Client: The target is a nuclear transport factor 2 family protein from Lactobacillaceae: MISQAQQHQKIQTYFQMWLNRDWSRLADLFTSNCVYEECYGPVYRNFAEIQQWINHQKQKQVVTAWPIHEFIDAGPTVIVTWTFAAREQTSYLFDGVSIIHFAADGRFDQVREFEAKHERRYPYENAETKKY

The starting design is an 88-residue minibinder: MEEIFKVKGDVYRPDGSKEEKNFEARFKKEDGKYYMLLKDEDGEEYIFEISKIDAELYKESLEEGRALLGLESEDGLIKVTIKVNLEQ

Predicted starting complex, target first:
């Protein structure tokens, strides 16, 4: 099993491929049977389908930013929180979480993405009317 | 006056070259347009027009110690990926 620092670097490298639009080393990151669950619902059942998805998506999406907030380490699993910004027909801006499992050889064998709103609301920020 | 962020990024040029550089990054608004400016250690300055939304996101991200921000020149010839926020 690769180190936590190496796991984090692989995740950062993957995100950078979308920013650079250079996926030439994609096979170094995913096992042949990796399952990738997008936060939008689609599931890619293996590396061939992941390649097909990326080849399709790159024609219509430009990722402008994918800043990582934090990593949470759990052995062969890393949870990474982030903000995602991209442009297609319209702009996307949302927060999200990836749960990434690493195979023994240090490649991803499972990726699960979850979407959250970027904008935060504080529904109780004025709940205590000031008495002073 | 302007807040300066220290970052590390990769510069991609049309010849296919990739060069890692340290930059001082800053933001500028001029005539209703938004810009991010990167100055390398040799004094060369790169200027990127970005959307208002990206300017707000990128500044917020850098203020919070984050990176993974993409920049592309107007002519599409120069790209920079900011990959490390170099904390003070």
């Amino acid at each position: 099993m690769i180190s936590q620092a190496q796991q984090h670097q692989k995740i950062q490298t993957y995100f950078q491929m979308w920013l650079n639009r250079d996926w030439s080393r994609l096979a170094d990151l995913f096992t042949s049977n990796c399952v990738y669950e997008e936060c939008y619902g689609p599931v890619y059942r293996n590396f061939a389908e992941i390649q097909q998805w990326i080849n399709h998506q790159k024609q219509k999406q430009v990722v402008t930013a994918w800043p990582i907030h934090e990593f949470i380490d759990a052995g062969p699993t890393v949870i990474v929180t982030w903000t995602f910004a991209a442009r297609e027909q319209t702009s996307y801006l949302f927060d999200g979480v990836s749960i990434i499992h690493f195979a023994a050889d240090g490649r991803f064998d499972q990726v699960r993405e979850f979407e959250a709103k970027h904008e935060r609301r504080y529904p109780y920020e004025n709940a205590e009317t000031k008495k002073y | 006056m302007e807040e300066i962020f220290k970052v590390k990024g990769d510069v991609y040029r049309p010849d296919g070259s990739k060069e890692e550089k340290n930059f001082e990054a800053r933001f500028k608004k001029e005539d209703g347009k938004y810009y991010m400016l990167l100055k390398d250690e040799d004094g060369e300055e790169y200027i990127f027009e970005i959307s208002k939304i990206d300017a707000e996101l990128y500044k917020e991200s850098l203020e919070e110690g984050r990176a993974l921000l993409g920049l592309e020149s107007e002519d599409g010839l120069i790209k920079v990926t900011i990959k490390v926020n170099l904390e003070q």

Where do they meet?

Consultant: Every structure and binding outcome here is computed, not measured. The binder's fifth strand pairs with the target's backbone, Leu68 with target Trp66 and Gly70 with target Thr64. The Leu68 side chain lies among target Phe15, Gln16, Leu19, Trp66 and Ile68. From the binder's helix, Leu57, Tyr58 and Ser61 meet target Leu93, Ala65 and Pro67 respectively. Binder Tyr12, Lys79 and Thr81 hydrogen-bond to target Asn20, and binder Arg66 to target His69.

Client: Will the target be bound less tightly after A67I?

Consultant: Yes, far less tightly, by prediction. In a binder loop, Ala67 only grazes target Trp66, Pro67 and Ile68. With isoleucine, no reliable binding arrangement emerges, perhaps because there is little room beyond a methyl group.

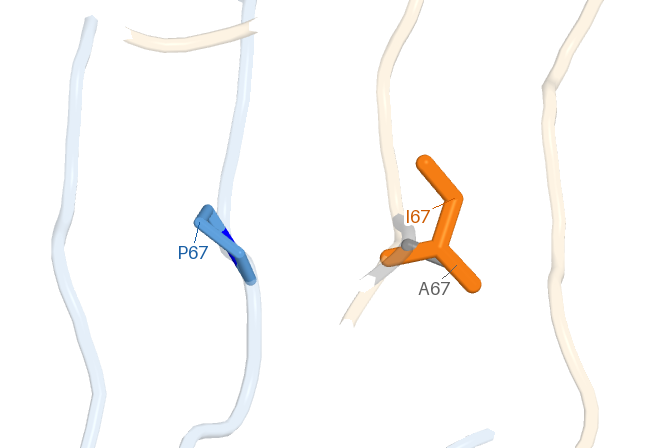
A67I beside target Pro67, with the old side chain gray, the new one orange and the target blue. Throughout, dashed lines are the polar contacts of just the one model drawn; the discussion ignores those that don't recur across predictions.

Client: What is your verdict on Y12I, G70P and K83Y together: help, hindrance or neither?

Consultant: A large predicted hindrance. The original residues contact target Asn20, Thr64 and Gln16 respectively, but this candidate cannot be placed confidently. Proline lacks an amide hydrogen and could disrupt the strand pairing, though its effect is not isolated.

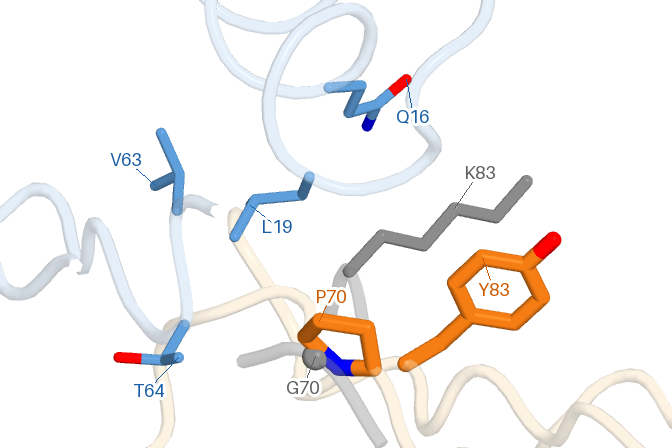
G70P and K83Y with target Gln16, Leu19, Val63 and Thor64.

Client: Classify D54E, S61A and L69E together: enhancing, neutral or detrimental?

Consultant: Strongly detrimental to predicted affinity. Binder Ser61 and Leu69 originally rest against target Pro67, while Asp54 skims target Thor64. Afterwards the docking is uncertain. A charge replacing nonpolar Leu69 may be costly, but any of these edits could contribute.

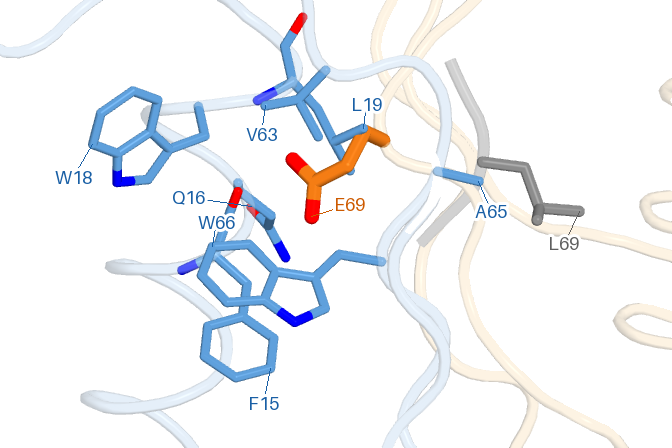
L69E, overlaid on the earlier design's pose, with target Phe15, Leu19, Ala65 and Trp66.

Client: Does L69V give the target a stronger partner than the running best?

Consultant: No, a much weaker one is predicted, with no dependable placement. Shorter valine may fail to reproduce the binder strand's contact with target Pro67.

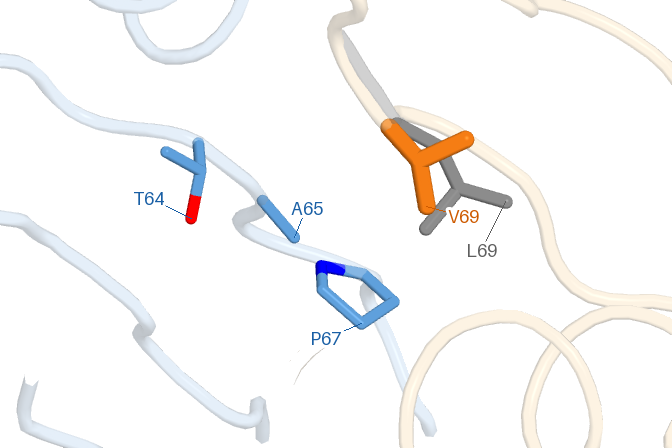
L69V with target Thor64, Ala65 and Pro67.

Client: Will L68V loosen the hold on the target?

Consultant: Yes, greatly, as modelled. Binder Leu68 reaches target Phe15, Gln16 and Leu19, whereas valine yields no convincing complex. Its shorter side chain, branching right beside the backbone, may fit poorly.

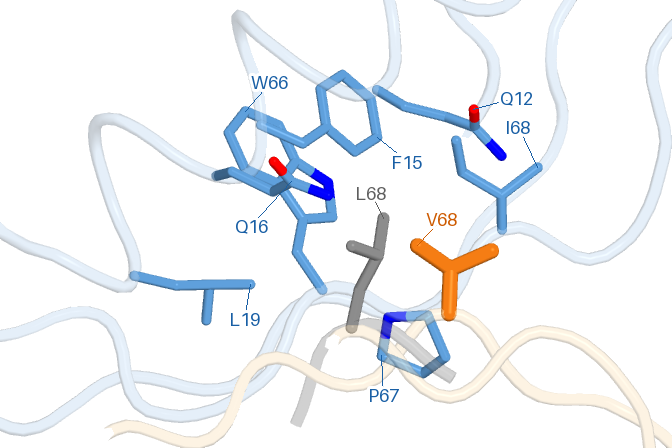
L68V with target Phe15, Gln16, Leu19 and Trp66.

Client: Is Y12W a help, a hindrance or neither?

Consultant: Neither, really: predicted binding is about the same. On the binder's first strand, tryptophan still leans on target Asn20 but loses tyrosine's hydrogen bond, suggesting that bond is dispensable. The running best keeps Tyr12.

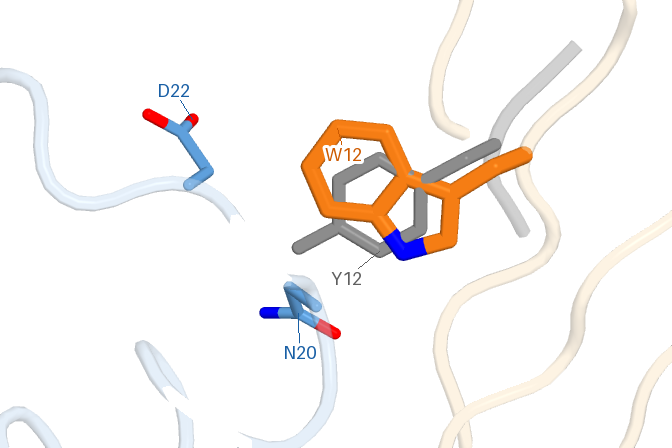
Y12W with target Asn20 and Asp22.

Client: How would you classify L68A for affinity?

Consultant: Severely detrimental in the prediction, with no trustworthy docking. Alanine is probably too short to reach the target helix that leucine contacts.

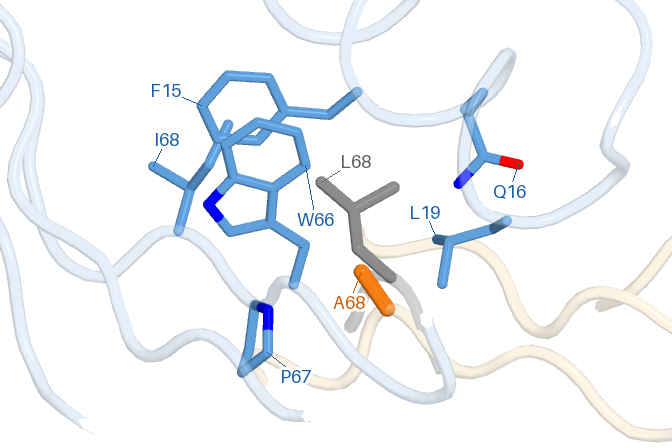
L68A with target Phe15, Gln16, Leu19 and Trp66.

Client: Does E60Y make a stronger partner?

Consultant: No, the expectation is a far weaker one. Glu60, on the binder's helix, only brushes target His118, yet tyrosine leaves the complex unresolved. So slight a contact does not explain the loss.

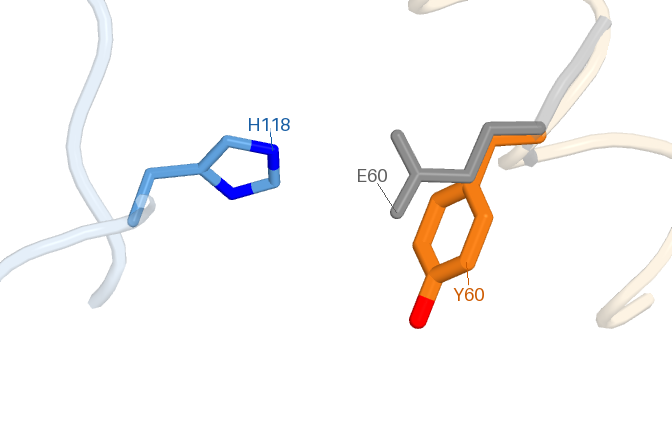
E60Y, overlaid on the earlier design's pose, with target His118.

Client: Will binding be less tight after A67L?

Consultant: Yes, much less tight, as computed. Alanine's light touch around target Pro67 gives way to an uncertain placement. As isoleucine does likewise, this binder loop position seems intolerant of bulk.

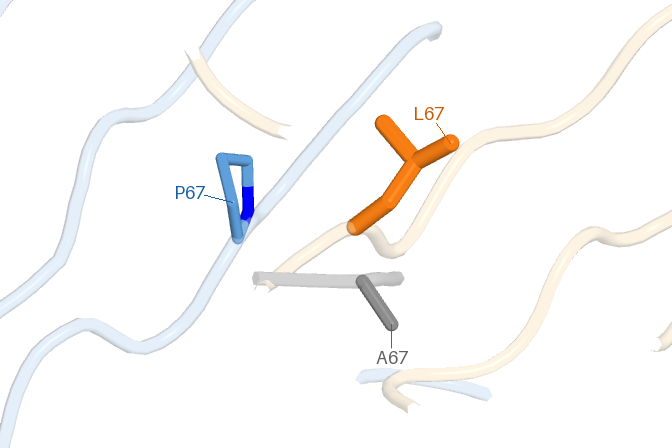
A67L beside target Pro67.

Client: What is your verdict on L68I?

Consultant: A major hindrance to predicted binding. Leucine's fit around target Leu19 and Trp66 is replaced by no credible arrangement. Isoleucine is equally large and also nonpolar, so the position of the branch probably matters.

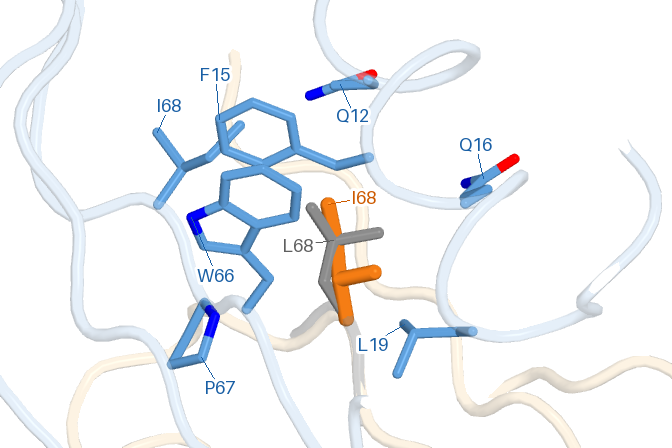
L68I with target Phe15, Gln16, Leu19 and Trp66.

Client: Is S61V enhancing, neutral or detrimental?

Consultant: Highly detrimental to modelled affinity. Valine retains serine's contact with target Pro67, and binder Ile53 gains one with target Leu93. However, binder Leu69 leaves that proline, and Lys79 loses its hydrogen bond to the target's Asn20 backbone. The extra bulk may nudge the binder out of position.

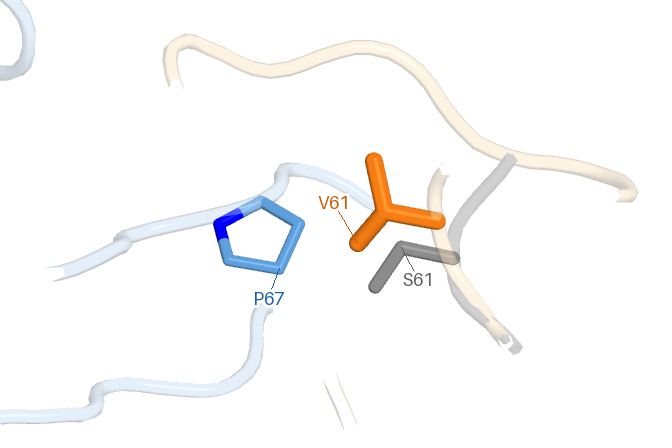
S61V beside target Pro67.

Client: Do Y12F, L57P and E60D together make a stronger partner?

Consultant: No, a far weaker one by prediction, with no settled placement. Phenylalanine lacks tyrosine's hydroxyl for bonding to target Asn20, proline may distort the binder helix facing target Leu93, and aspartate shortens the reach toward target His118. Their effects cannot be separated.

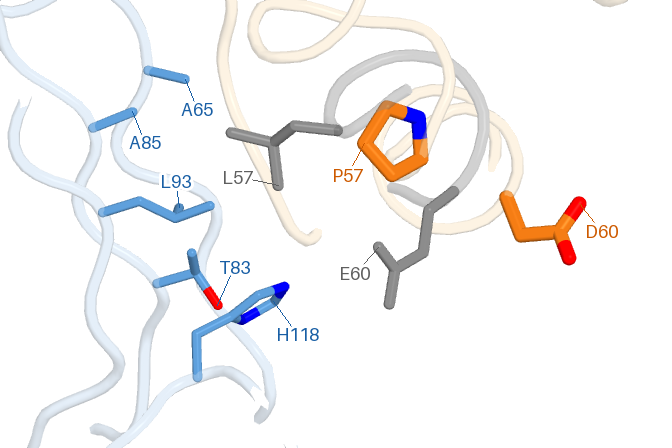
L57P and E60D, overlaid on the earlier design's pose, with target Thr83, Leu93 and His118.

Client: Will the target be held less tightly after Y58A?

Consultant: Yes, a steep drop is predicted. Binder Tyr58 hydrogen-bonds to the target's Thr64 backbone and covers target Ala65. Alanine has neither the polar group nor the reach, which may be why no clear docking appears.

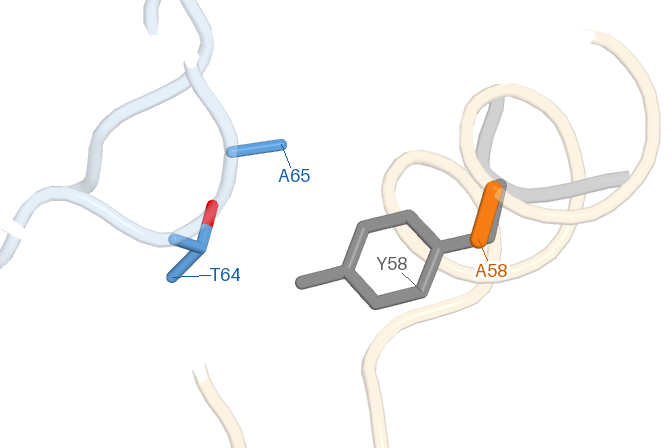
Y58A with target Thr64 and Ala65.

Client: Are Y12V, D54N and L57V together a help or a hindrance?

Consultant: A large hindrance, as modelled. Binder Asn54 gains a hydrogen bond to target Thr64, Val57 keeps contact with target Leu93, and binder Ile53, Tyr58 and Arg66 add contacts. But binder Val12 and Lys79 lose target Asn20, and Leu69 loses target Pro67. Those losses may outweigh the gains. The starting design remains the running best.

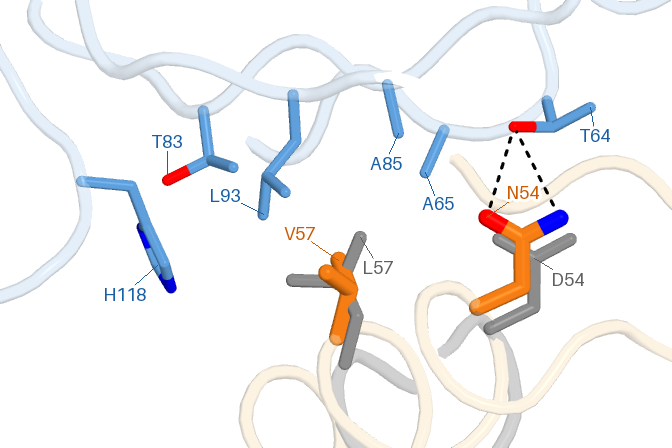
L57V and D54N with target Thr64, Ala65 and Leu93.

Client: How would you classify L68N?

Consultant: Enhancing for predicted affinity, so this candidate becomes the running best. Asparagine keeps leucine's backbone pairing with target Trp66 and still nestles against target Leu19 and Trp66. It trades the remaining packing for hydrogen bonds to target Gln12, Gln16 and the Trp66 backbone. Elsewhere, binder Arg66 gains target Ile68, while binder Leu57 and Leu69 lose their packing and Thr81 its hydrogen bond. Asparagine branches at the same carbon as leucine, so it plausibly preserves the fit while satisfying the site's polar groups.

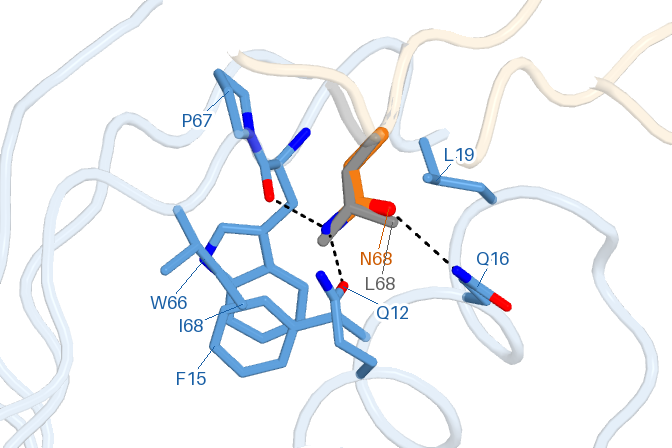
L68N with target Gln12, Gln16, Leu19 and Trp66.

Client: Do S61L, K79Y and K83R make a stronger partner than this running best?

Consultant: No, a much weaker one is expected. Binder Leu61 still meets target Pro67, Tyr79 bonds to the backbone of target Leu19 instead of Asn20, and Arg83 loses lysine's faint touch on target Gln16. Binder Ser51 gains a bond to target Ser91, and Tyr58 shifts its packing from target Ala65 to Thr64, but binder Asn68 loses target Gln12 and Arg66 loses target Ile68. Crowding at binder position 61 would echo S61V, though this candidate cannot establish it.

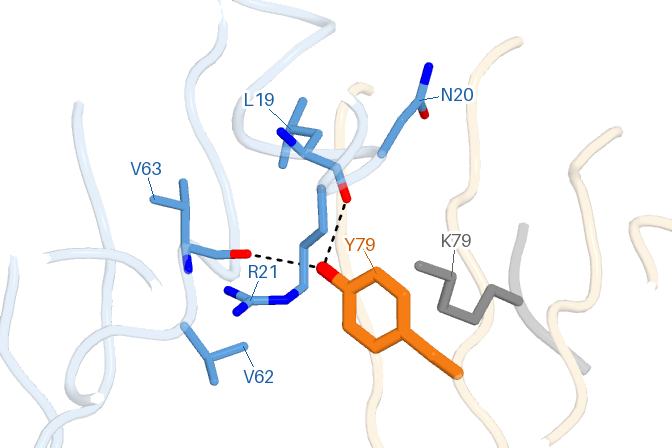
K79Y with target Leu19, Asn20 and Arg21.

Client: Will the target be bound less tightly after I53M, Y58Q and E64K?

Consultant: No, more tightly by prediction, and these helix edits are carried forward. Where binder Ile53 only grazes target Ser91 and Leu93, flexible Met53 lies against both and against target Tyr92. Binder Gln58 gives up target Ala65 but keeps the bond to the Thr64 backbone, and binder Asp54 now presses on that threonine. Binder position 64 makes no lasting contact before or after. Methionine's reach may help, but no edit can take sole credit.

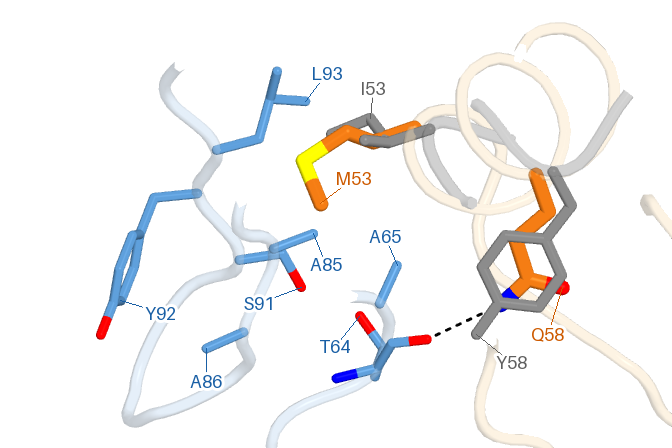
I53M and Y58Q with target Thr64, Ala65, Ser91, Tyr92 and Leu93.

Client: Which design is best overall?

Consultant: The one carrying I53M, Y58Q, E64K and L68N, predicted to bind far better than the start: MEEIFKVKGDVYRPDGSKEEKNFEARFKKEDGKYYMLLKDEDGEEYIFEISKMDAELQKESLEKGRANLGLESEDGLIKVTIKVNLEQ

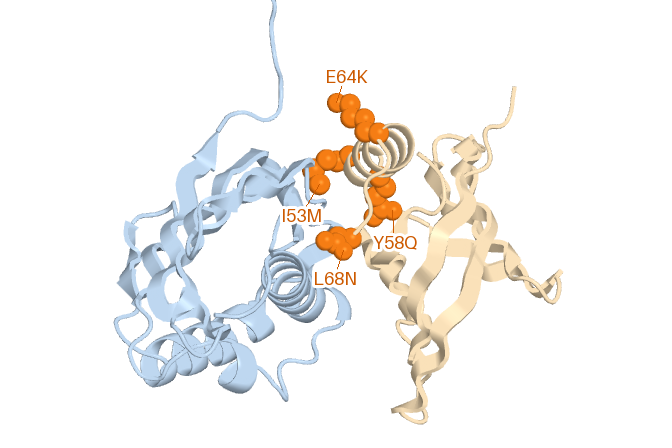
The final complex, with the target pale blue, the binder pale orange and the changed side chains as orange spheres.

Client: What does this target want from a binder?

Consultant: The predictions favor backbone pairing from binder positions 68 and 70 to target Trp66 and Thr64. At binder 68 they prefer asparagine, which in the final design bonds to target Gln12 and rests against Leu19. Along the binder helix, they favor Met53 against target Ser91 through Leu93 together with a residue at 58 that can hydrogen-bond to the target's Thr64 backbone. Small binder residues at 61 and 67 suit target Pro67. Around these, binder Glu60, Arg66 and Lys79 bond to target His118, His69 and Asn20 respectively, and either tyrosine or tryptophan serves at binder 12.

In the binder, the predictions disfavor alanine, valine or isoleucine at 68, added bulk at 61 or 67, alanine at 58, tyrosine at 60 and valine at 69. Prolines in the contacting helix or strand also look risky, though they appear only alongside other edits.